# Designing a minibinder for an SCP2 domain

This site on the SCP2 sterol-binding domain-containing protein from Diaphorobacter poses a mixed chemical problem. Phenylalanines and leucines lie among basic side chains and exposed backbone groups, so a binder must cover a greasy surface while finding partners for the polar atoms it buries.

Every binding outcome here comes from a computed prediction rather than a measurement, as does every structure.

Target sequence: MEQDSLLRIFESIPEHVNRNAHLVHRGRYMNARLKISLADVPYLMEIRDGKIAQLTRTFPLFQTTDLVISAGSDAWAALWEKFPKAGWHDIFALHKRGAMQIEGESQVLFSNLQYLKDVLNTPRLRHGA

Starting binder, 68 residues: MDEEMEELEEFLEENKDDELAADYLINLRIVRSELEDDEPASEGFLSQVRRFVRFLRRFMRRMRRAQQ

Computed backbone of the complex, before any changes:
């Protein structure tokens, strides 16, 4: 999968998440800023009450974040396959194997783990599943 | 760490009427499931799991004090 296609797929996440009332409810207590990098391309994602309020490639100077998530293009491509392999099927599995780095406030990560897994899996919806 | 997580899971199960405890239980079970799988875990992953376990122990102690 080409890099530009990965970026477009990632940028679809706010629409997928924000229209899904069940997913928004699951994340209802999450209020955080995340830096999410697809290879060399960083994004700032702001989550407010389980909705994605902002997704931008521009960072204010000295912007702080609660979590930093980064991986190479291969990991993101594998995550978003229609039928991902076991161990490549969500961010937590990728993190366990070292293919994805998740850093920052562990409380934020683990208190919202199911929500974050579901959020970052939403690009699979493009396959009509 | 397995013994600690078992104790925490039992505590959270006993207190699942509390909405935060119920959410933590779901996430602790996810963490435990990933650790039981045969694939080796990265040190970064294990470090964050240890931090989560410490957080849950603090949560448990606070709930026990509030129940006295």

The binder meets the target with helix 2, helix 3 and the loop between them. Mutations are always in the binder. Each mutant is built from and compared with the best design so far, called the reference, and its mutations are kept only if it improves on it.

## 1. Y24R and E34R

Y24R with E34R is expected to weaken the complex. In the reference, helix 2 rests Y24 against target S111, while E34 touches target F92 and makes a backbone hydrogen bond with K96. The mutant cannot be placed reliably, so its contacts are unknown. Arginine should relieve the repulsion between E34 and target D90, but may introduce another with K96.

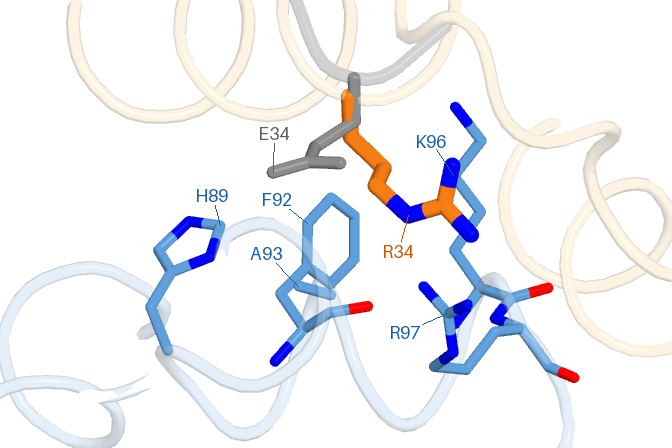
E34R overlaid on the reference pose, with the old side chain gray, the new one orange, and target residues including F92, K96 and R97 blue. Here and below, any dashes link polar atoms that lie close in one sampled model; only those that persist from model to model count as bonds in the text.

## 2. S42R and F55Y

Carrying S42R and F55Y, the binder forms a predicted interaction that roughly matches the reference's. Loop residue S42 hydrogen-bonds to the backbone of target H95 and K96, whereas arginine leans on G98 instead. On helix 3, tyrosine preserves the contact of F55 with target Q107, as a similar ring might.

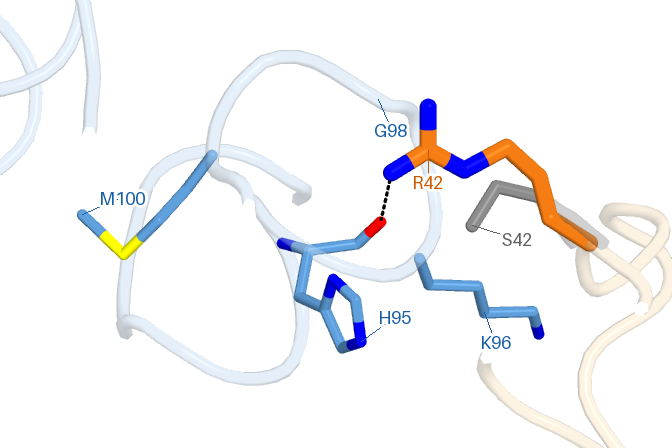
S42R beside target H95, K96 and G98.

## 3. F52L

With F52L included, the binder is predicted to track the reference closely. Both side chains reach from helix 3 to target F110, although a few contacts elsewhere lapse. A hydrophobic side chain without a ring appears sufficient here.

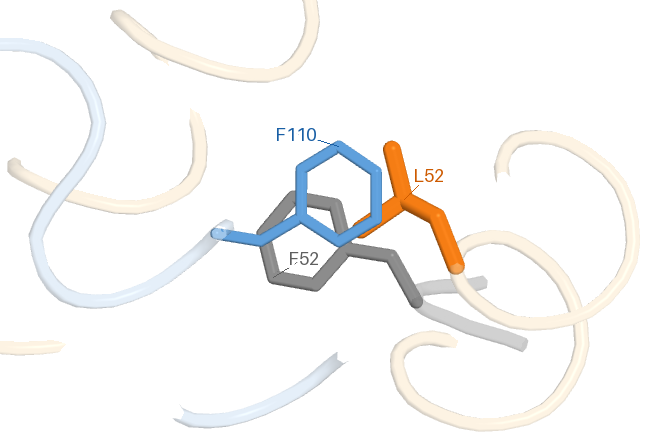
F52L beside target F110.

## 4. E19M and E39D

E19M and E39D are expected to leave the complex about as strong as before. On helix 2, E19 forms a salt bridge with target R28 and a hydrogen bond with Y29; methionine only grazes Y29. In the loop, D39 keeps glutamate's backbone hydrogen bond with target K96 and salt bridge with R97. A new salt bridge from binder E34 to K96 may offset the losses.

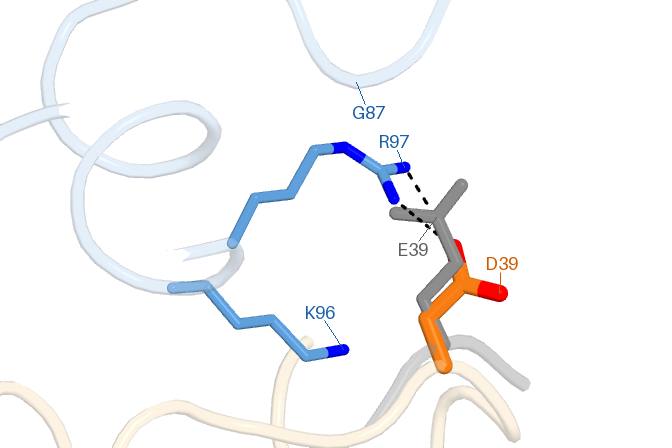
E39D near target K96 and R97.

## 5. E39G and V49I

Carrying E39G and V49I, the binder about equals the reference in modelled affinity. Glycine gives up the loop's salt bridge to target R97 and scarcely reaches K96. On helix 3, the larger isoleucine turns a marginal contact with target F110 into real packing. The effects may cancel, or both may be small.

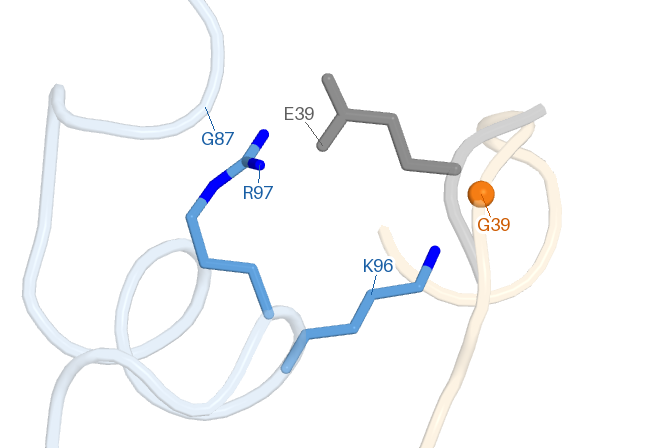
E39G near target K96 and R97.

## 6. E19I and S42D

With E19I and S42D, predicted binding stays close to the reference. Isoleucine loses the links to target R28 and Y29. D42 drops serine's hydrogen bond to target H95, but keeps the backbone pairing with K96 and touches G98. Again, the E19 salt bridge looks dispensable in this setting.

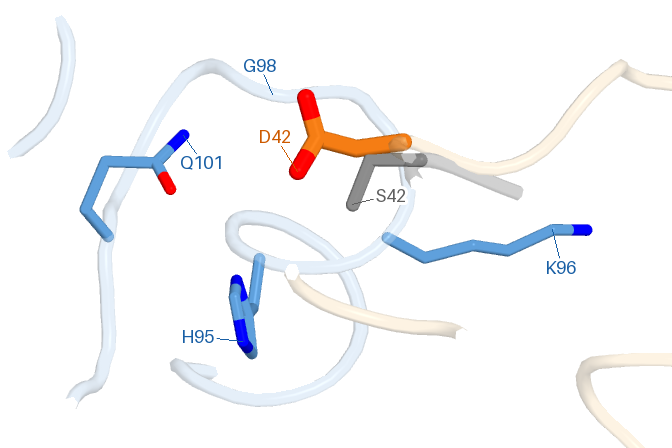
S42D among target H95, K96 and G98.

## 7. V31W and F55S

V31W with F55S is expected to weaken binding. V31 on helix 2 sits against target F92 and F110, and F55 against Q107, but the mutant yields no trustworthy arrangement. Tryptophan may crowd the hydrophobic patch, serine may be too small to replace the ring, or both.

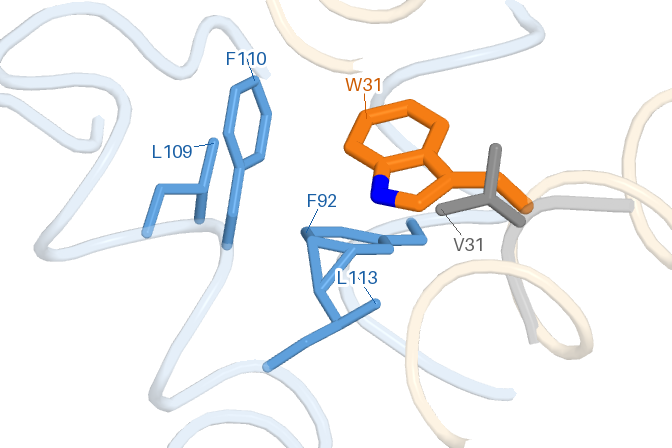
V31W with target F92, F110 and L113.

## 8. Q48K and V49Y

Carrying Q48K and V49Y, the binder forms a weaker predicted interaction than the reference. Q48 on helix 3 hydrogen-bonds to target H95 and the backbone of I102, while V49 just brushes F110. The new contacts are uncertain. Lysine cannot both donate and accept hydrogen bonds as an amide does, and tyrosine adds considerable bulk, so either could be responsible.

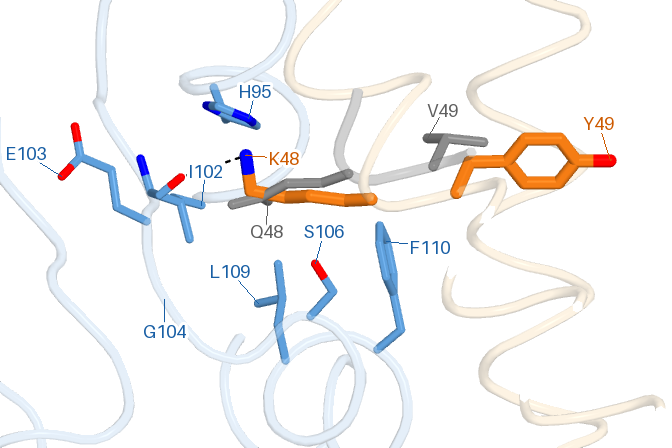
Q48K and V49Y with target H95, I102 and F110.

## 9. Y24L and L35W

With Y24L and L35W, both on helix 2, the binder is predicted to outbind the reference. Leucine only skims target F110 and S111, where tyrosine lay against S111, and neither residue at 35 holds a steady target contact. Elsewhere, binder R51 gains a hydrogen bond to target S106 while other contacts come and go. These changes do not clearly explain the gain. Both mutations enter the reference.

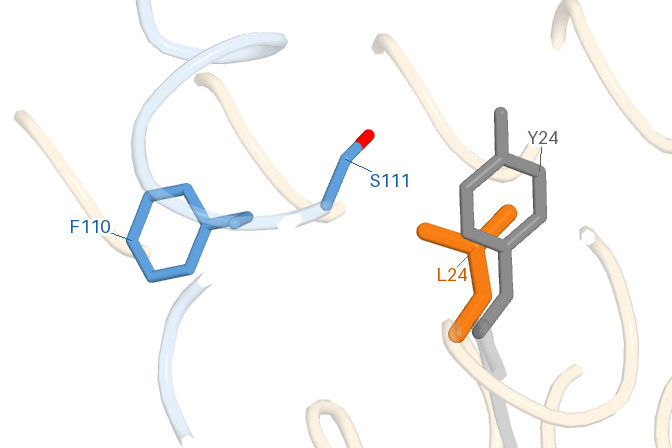
Y24L beside target F110 and S111.

## 10. E19N and E39W

E19N and E39W are expected to weaken the complex. Asparagine loses the salt bridge with target R28 and the hydrogen bond with Y29. In this reference E39 hardly reaches target K96, whereas tryptophan makes a backbone hydrogen bond there and lies along R97. Since earlier mutants tolerate losing E19, the bulky loop residue is a suspect, though the contacts do not settle it.

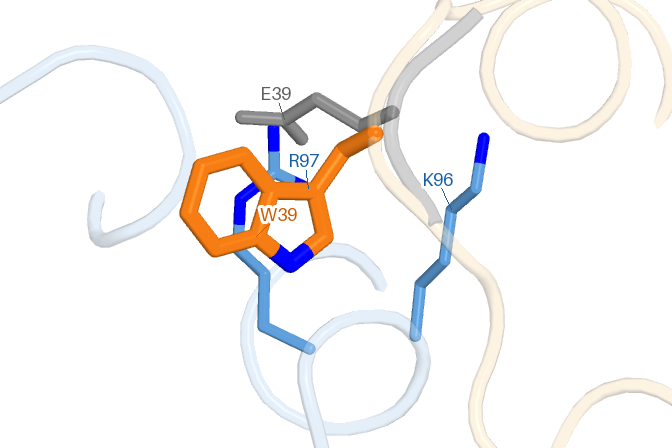
E39W beside target K96 and R97.

## 11. N27Q

Carrying N27Q, the binder has a weaker computed interaction than the reference. From helix 2, N27 hydrogen-bonds to the backbone of target F110, S111 and Q114 and nestles against F110 and L113. Glutamine retains only the Q114 bond and the F110 packing. Its extra methylene probably pushes the amide out of register with the target backbone.

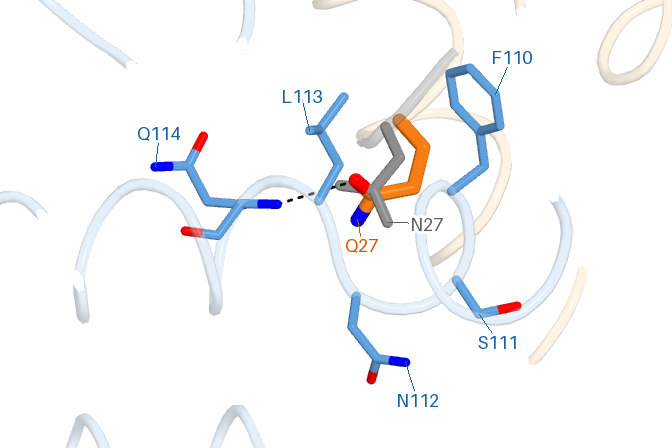
N27Q alongside target F110 through Q114.

## 12. E19Y and F55T

With E19Y and F55T, the binder is predicted to fall far below the reference. The original residues engage target R28, Y29 and Q107, and no dependable model shows what their replacements do. As in mutant 7, a small polar residue replaces F55, which hints that the ring matters, but Y19 may also contribute.

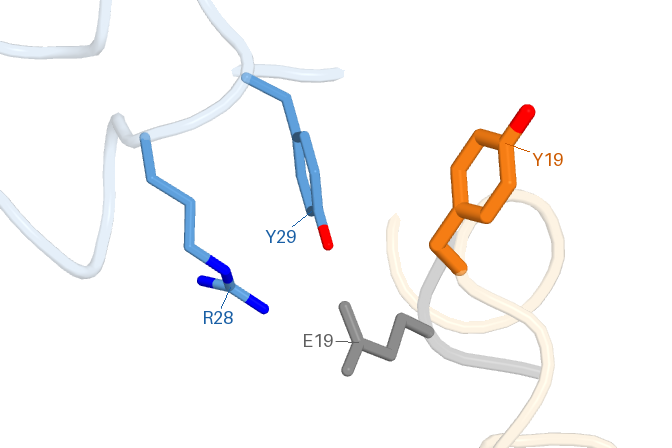
E19Y overlaid on the reference pose, near target R28 and Y29.

## 13. I26D and E34A

I26D with E34A is expected to strengthen the complex. On helix 2, I26 only grazes target Q114, whereas aspartate forms a salt bridge with target R26. Alanine gives up glutamate's packing against target F92 and A93 but retains the backbone hydrogen bond with K96. The new charge pair is a plausible cause, although neither mutation is tested alone. Both are carried forward.

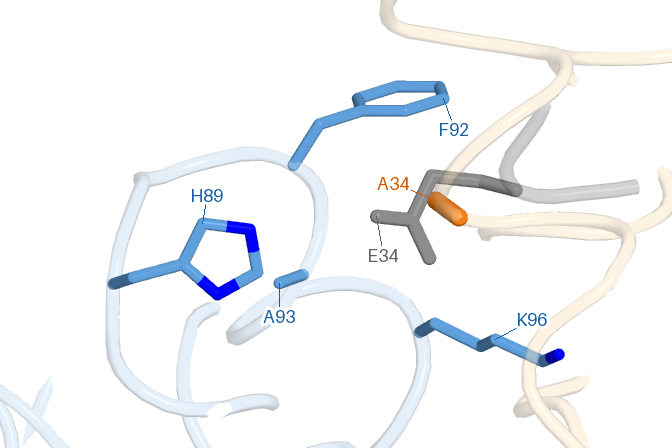
E34A near target F92, A93 and K96.

## 14. E39M and F45Y

Carrying E39M and F45Y, the binder forms a far weaker predicted interaction. Methionine still touches target K96 and R97, but loses the backbone hydrogen bond and salt bridge that E39 makes in this reference. On helix 3, tyrosine meets target F92, H95 and K96 just as F45 does. The cost may lie in the lost charge or in burying a hydroxyl.

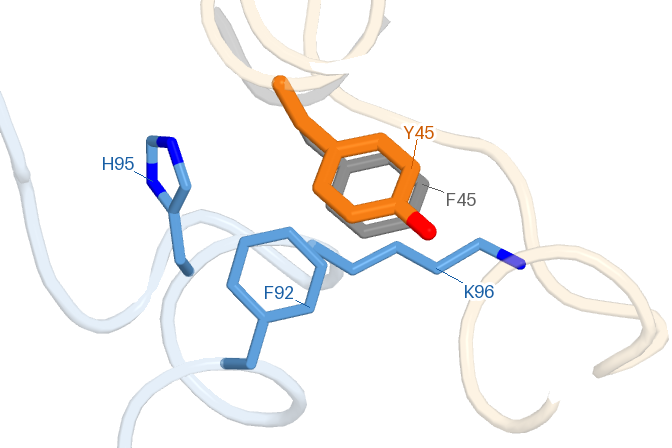
F45Y with target F92, H95 and K96.

## 15. Q48N

With Q48N, the binder is predicted to outbind the reference by a wide margin. Here Q48 hydrogen-bonds to the backbone of target I102 and touches F110. Asparagine keeps the I102 bond and restores the one to H95 seen in the starting design. Nearby, binder R51 gains a hydrogen bond to the backbone of target G104, and binder F52 reaches target L113. The shorter amide may let helix 3 seat better. Q48N joins the reference.

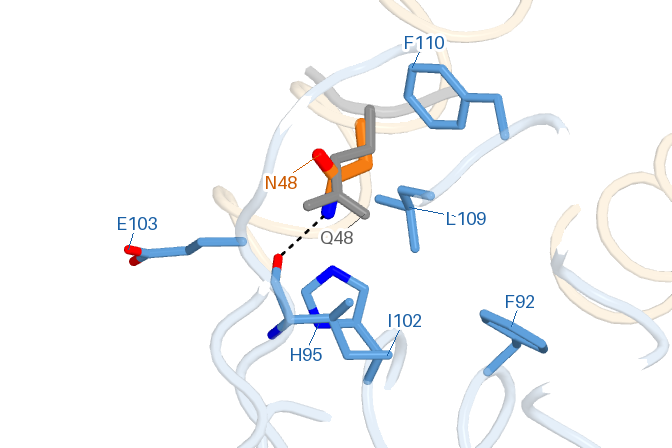
Q48N among target H95, I102 and F110.

## 16. N48I and F55Q

N48I and F55Q are expected to weaken the complex greatly. Isoleucine exchanges asparagine's hydrogen bonds for hydrophobic contact with target F92, I102, L109 and F110. F55 now spans target S106, Q107 and F110, while glutamine reaches only Q107. The added packing apparently cannot repay the lost hydrogen bonds, the lost ring, or both.

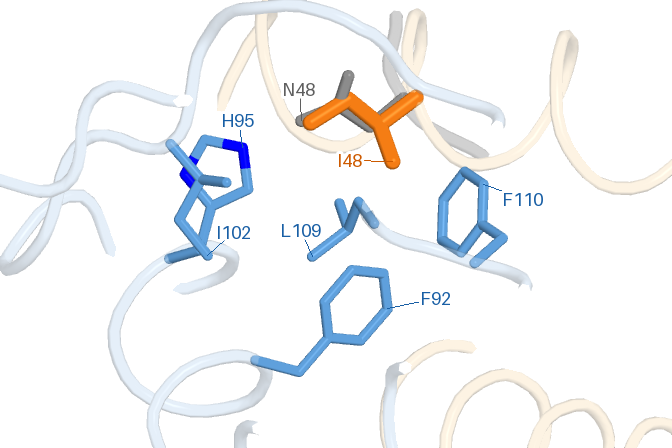
N48I among target F92, H95, I102, L109 and F110.

## 17. F45M

Carrying F45M, the binder has far lower predicted affinity than the reference. Methionine keeps the contacts with target H95 and K96, even adding F92 and a backbone hydrogen bond with H95, so the local contacts do not explain the drop. Elsewhere, the salt bridge from binder D26 to target R26 disappears. The rigid phenyl ring may help position the wider interface.

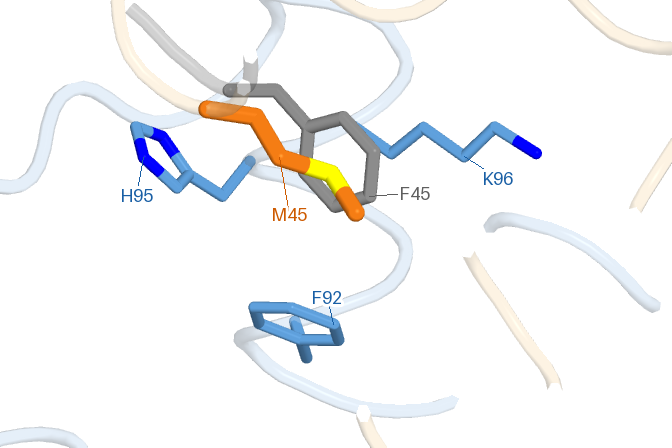
F45M with target F92, H95 and K96.

## 18. F45Q and R51V

With F45Q and R51V, the binder is predicted to underperform the reference severely. Glutamine replaces the ring lying against target H95 and K96. Valine lacks the reach and polar groups of R51, which hydrogen-bonds to target G104 and S106 and touches F110. The mutant's placement is unresolved, but mutant 17 suggests that losing F45 could suffice.

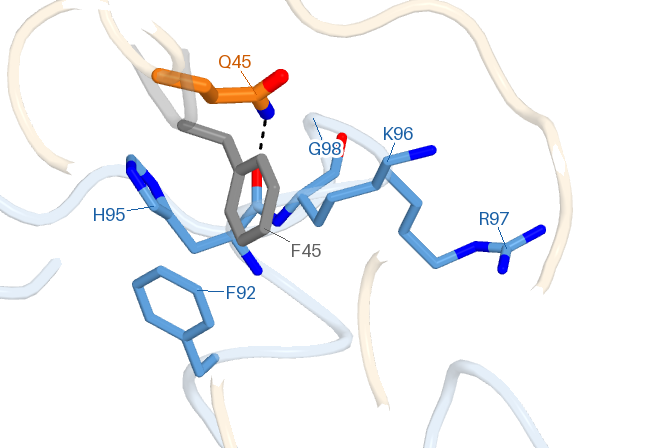
F45Q near target F92, H95 and K96.

## What this target wants from a binder

The best design is mutant 15, which carries Y24L, I26D, E34A, L35W and Q48N and is predicted to bind far better than the start.

Final sequence: MDEEMEELEEFLEENKDDELAADLLDNLRIVRSAWEDDEPASEGFLSNVRRFVRFLRRFMRRMRRAQQ

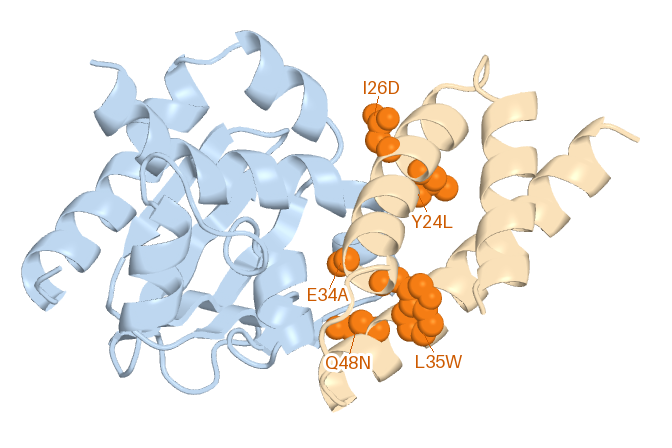
The final complex, with the target pale blue, the binder pale orange and side chains that differ from the start as orange spheres.

The predictions favor short amides facing the target backbone: binder N27 against target F110, S111 and Q114, and binder N48 against target I102 and the neighboring H95 side chain. They also favor phenylalanine at binder position 45, against target H95 and K96. Single mutations support each of these choices.

Paired mutations give softer support to an aromatic ring at 55 and to acids at 26 and 39, facing target R26 and R97, although an early mutant tolerates glycine at 39. L24, A34 and W35 arrive in improved mutants without individual proof. Binder R51 supplies further hydrogen bonds, and position 52 accepts either phenylalanine or leucine against target F110 in the starting design.

The predictions argue against lengthening either asparagine or replacing F45, and more tentatively against lysine or isoleucine at 48, large rings at 31, 39 or 49, and nonaromatic polar residues at 55.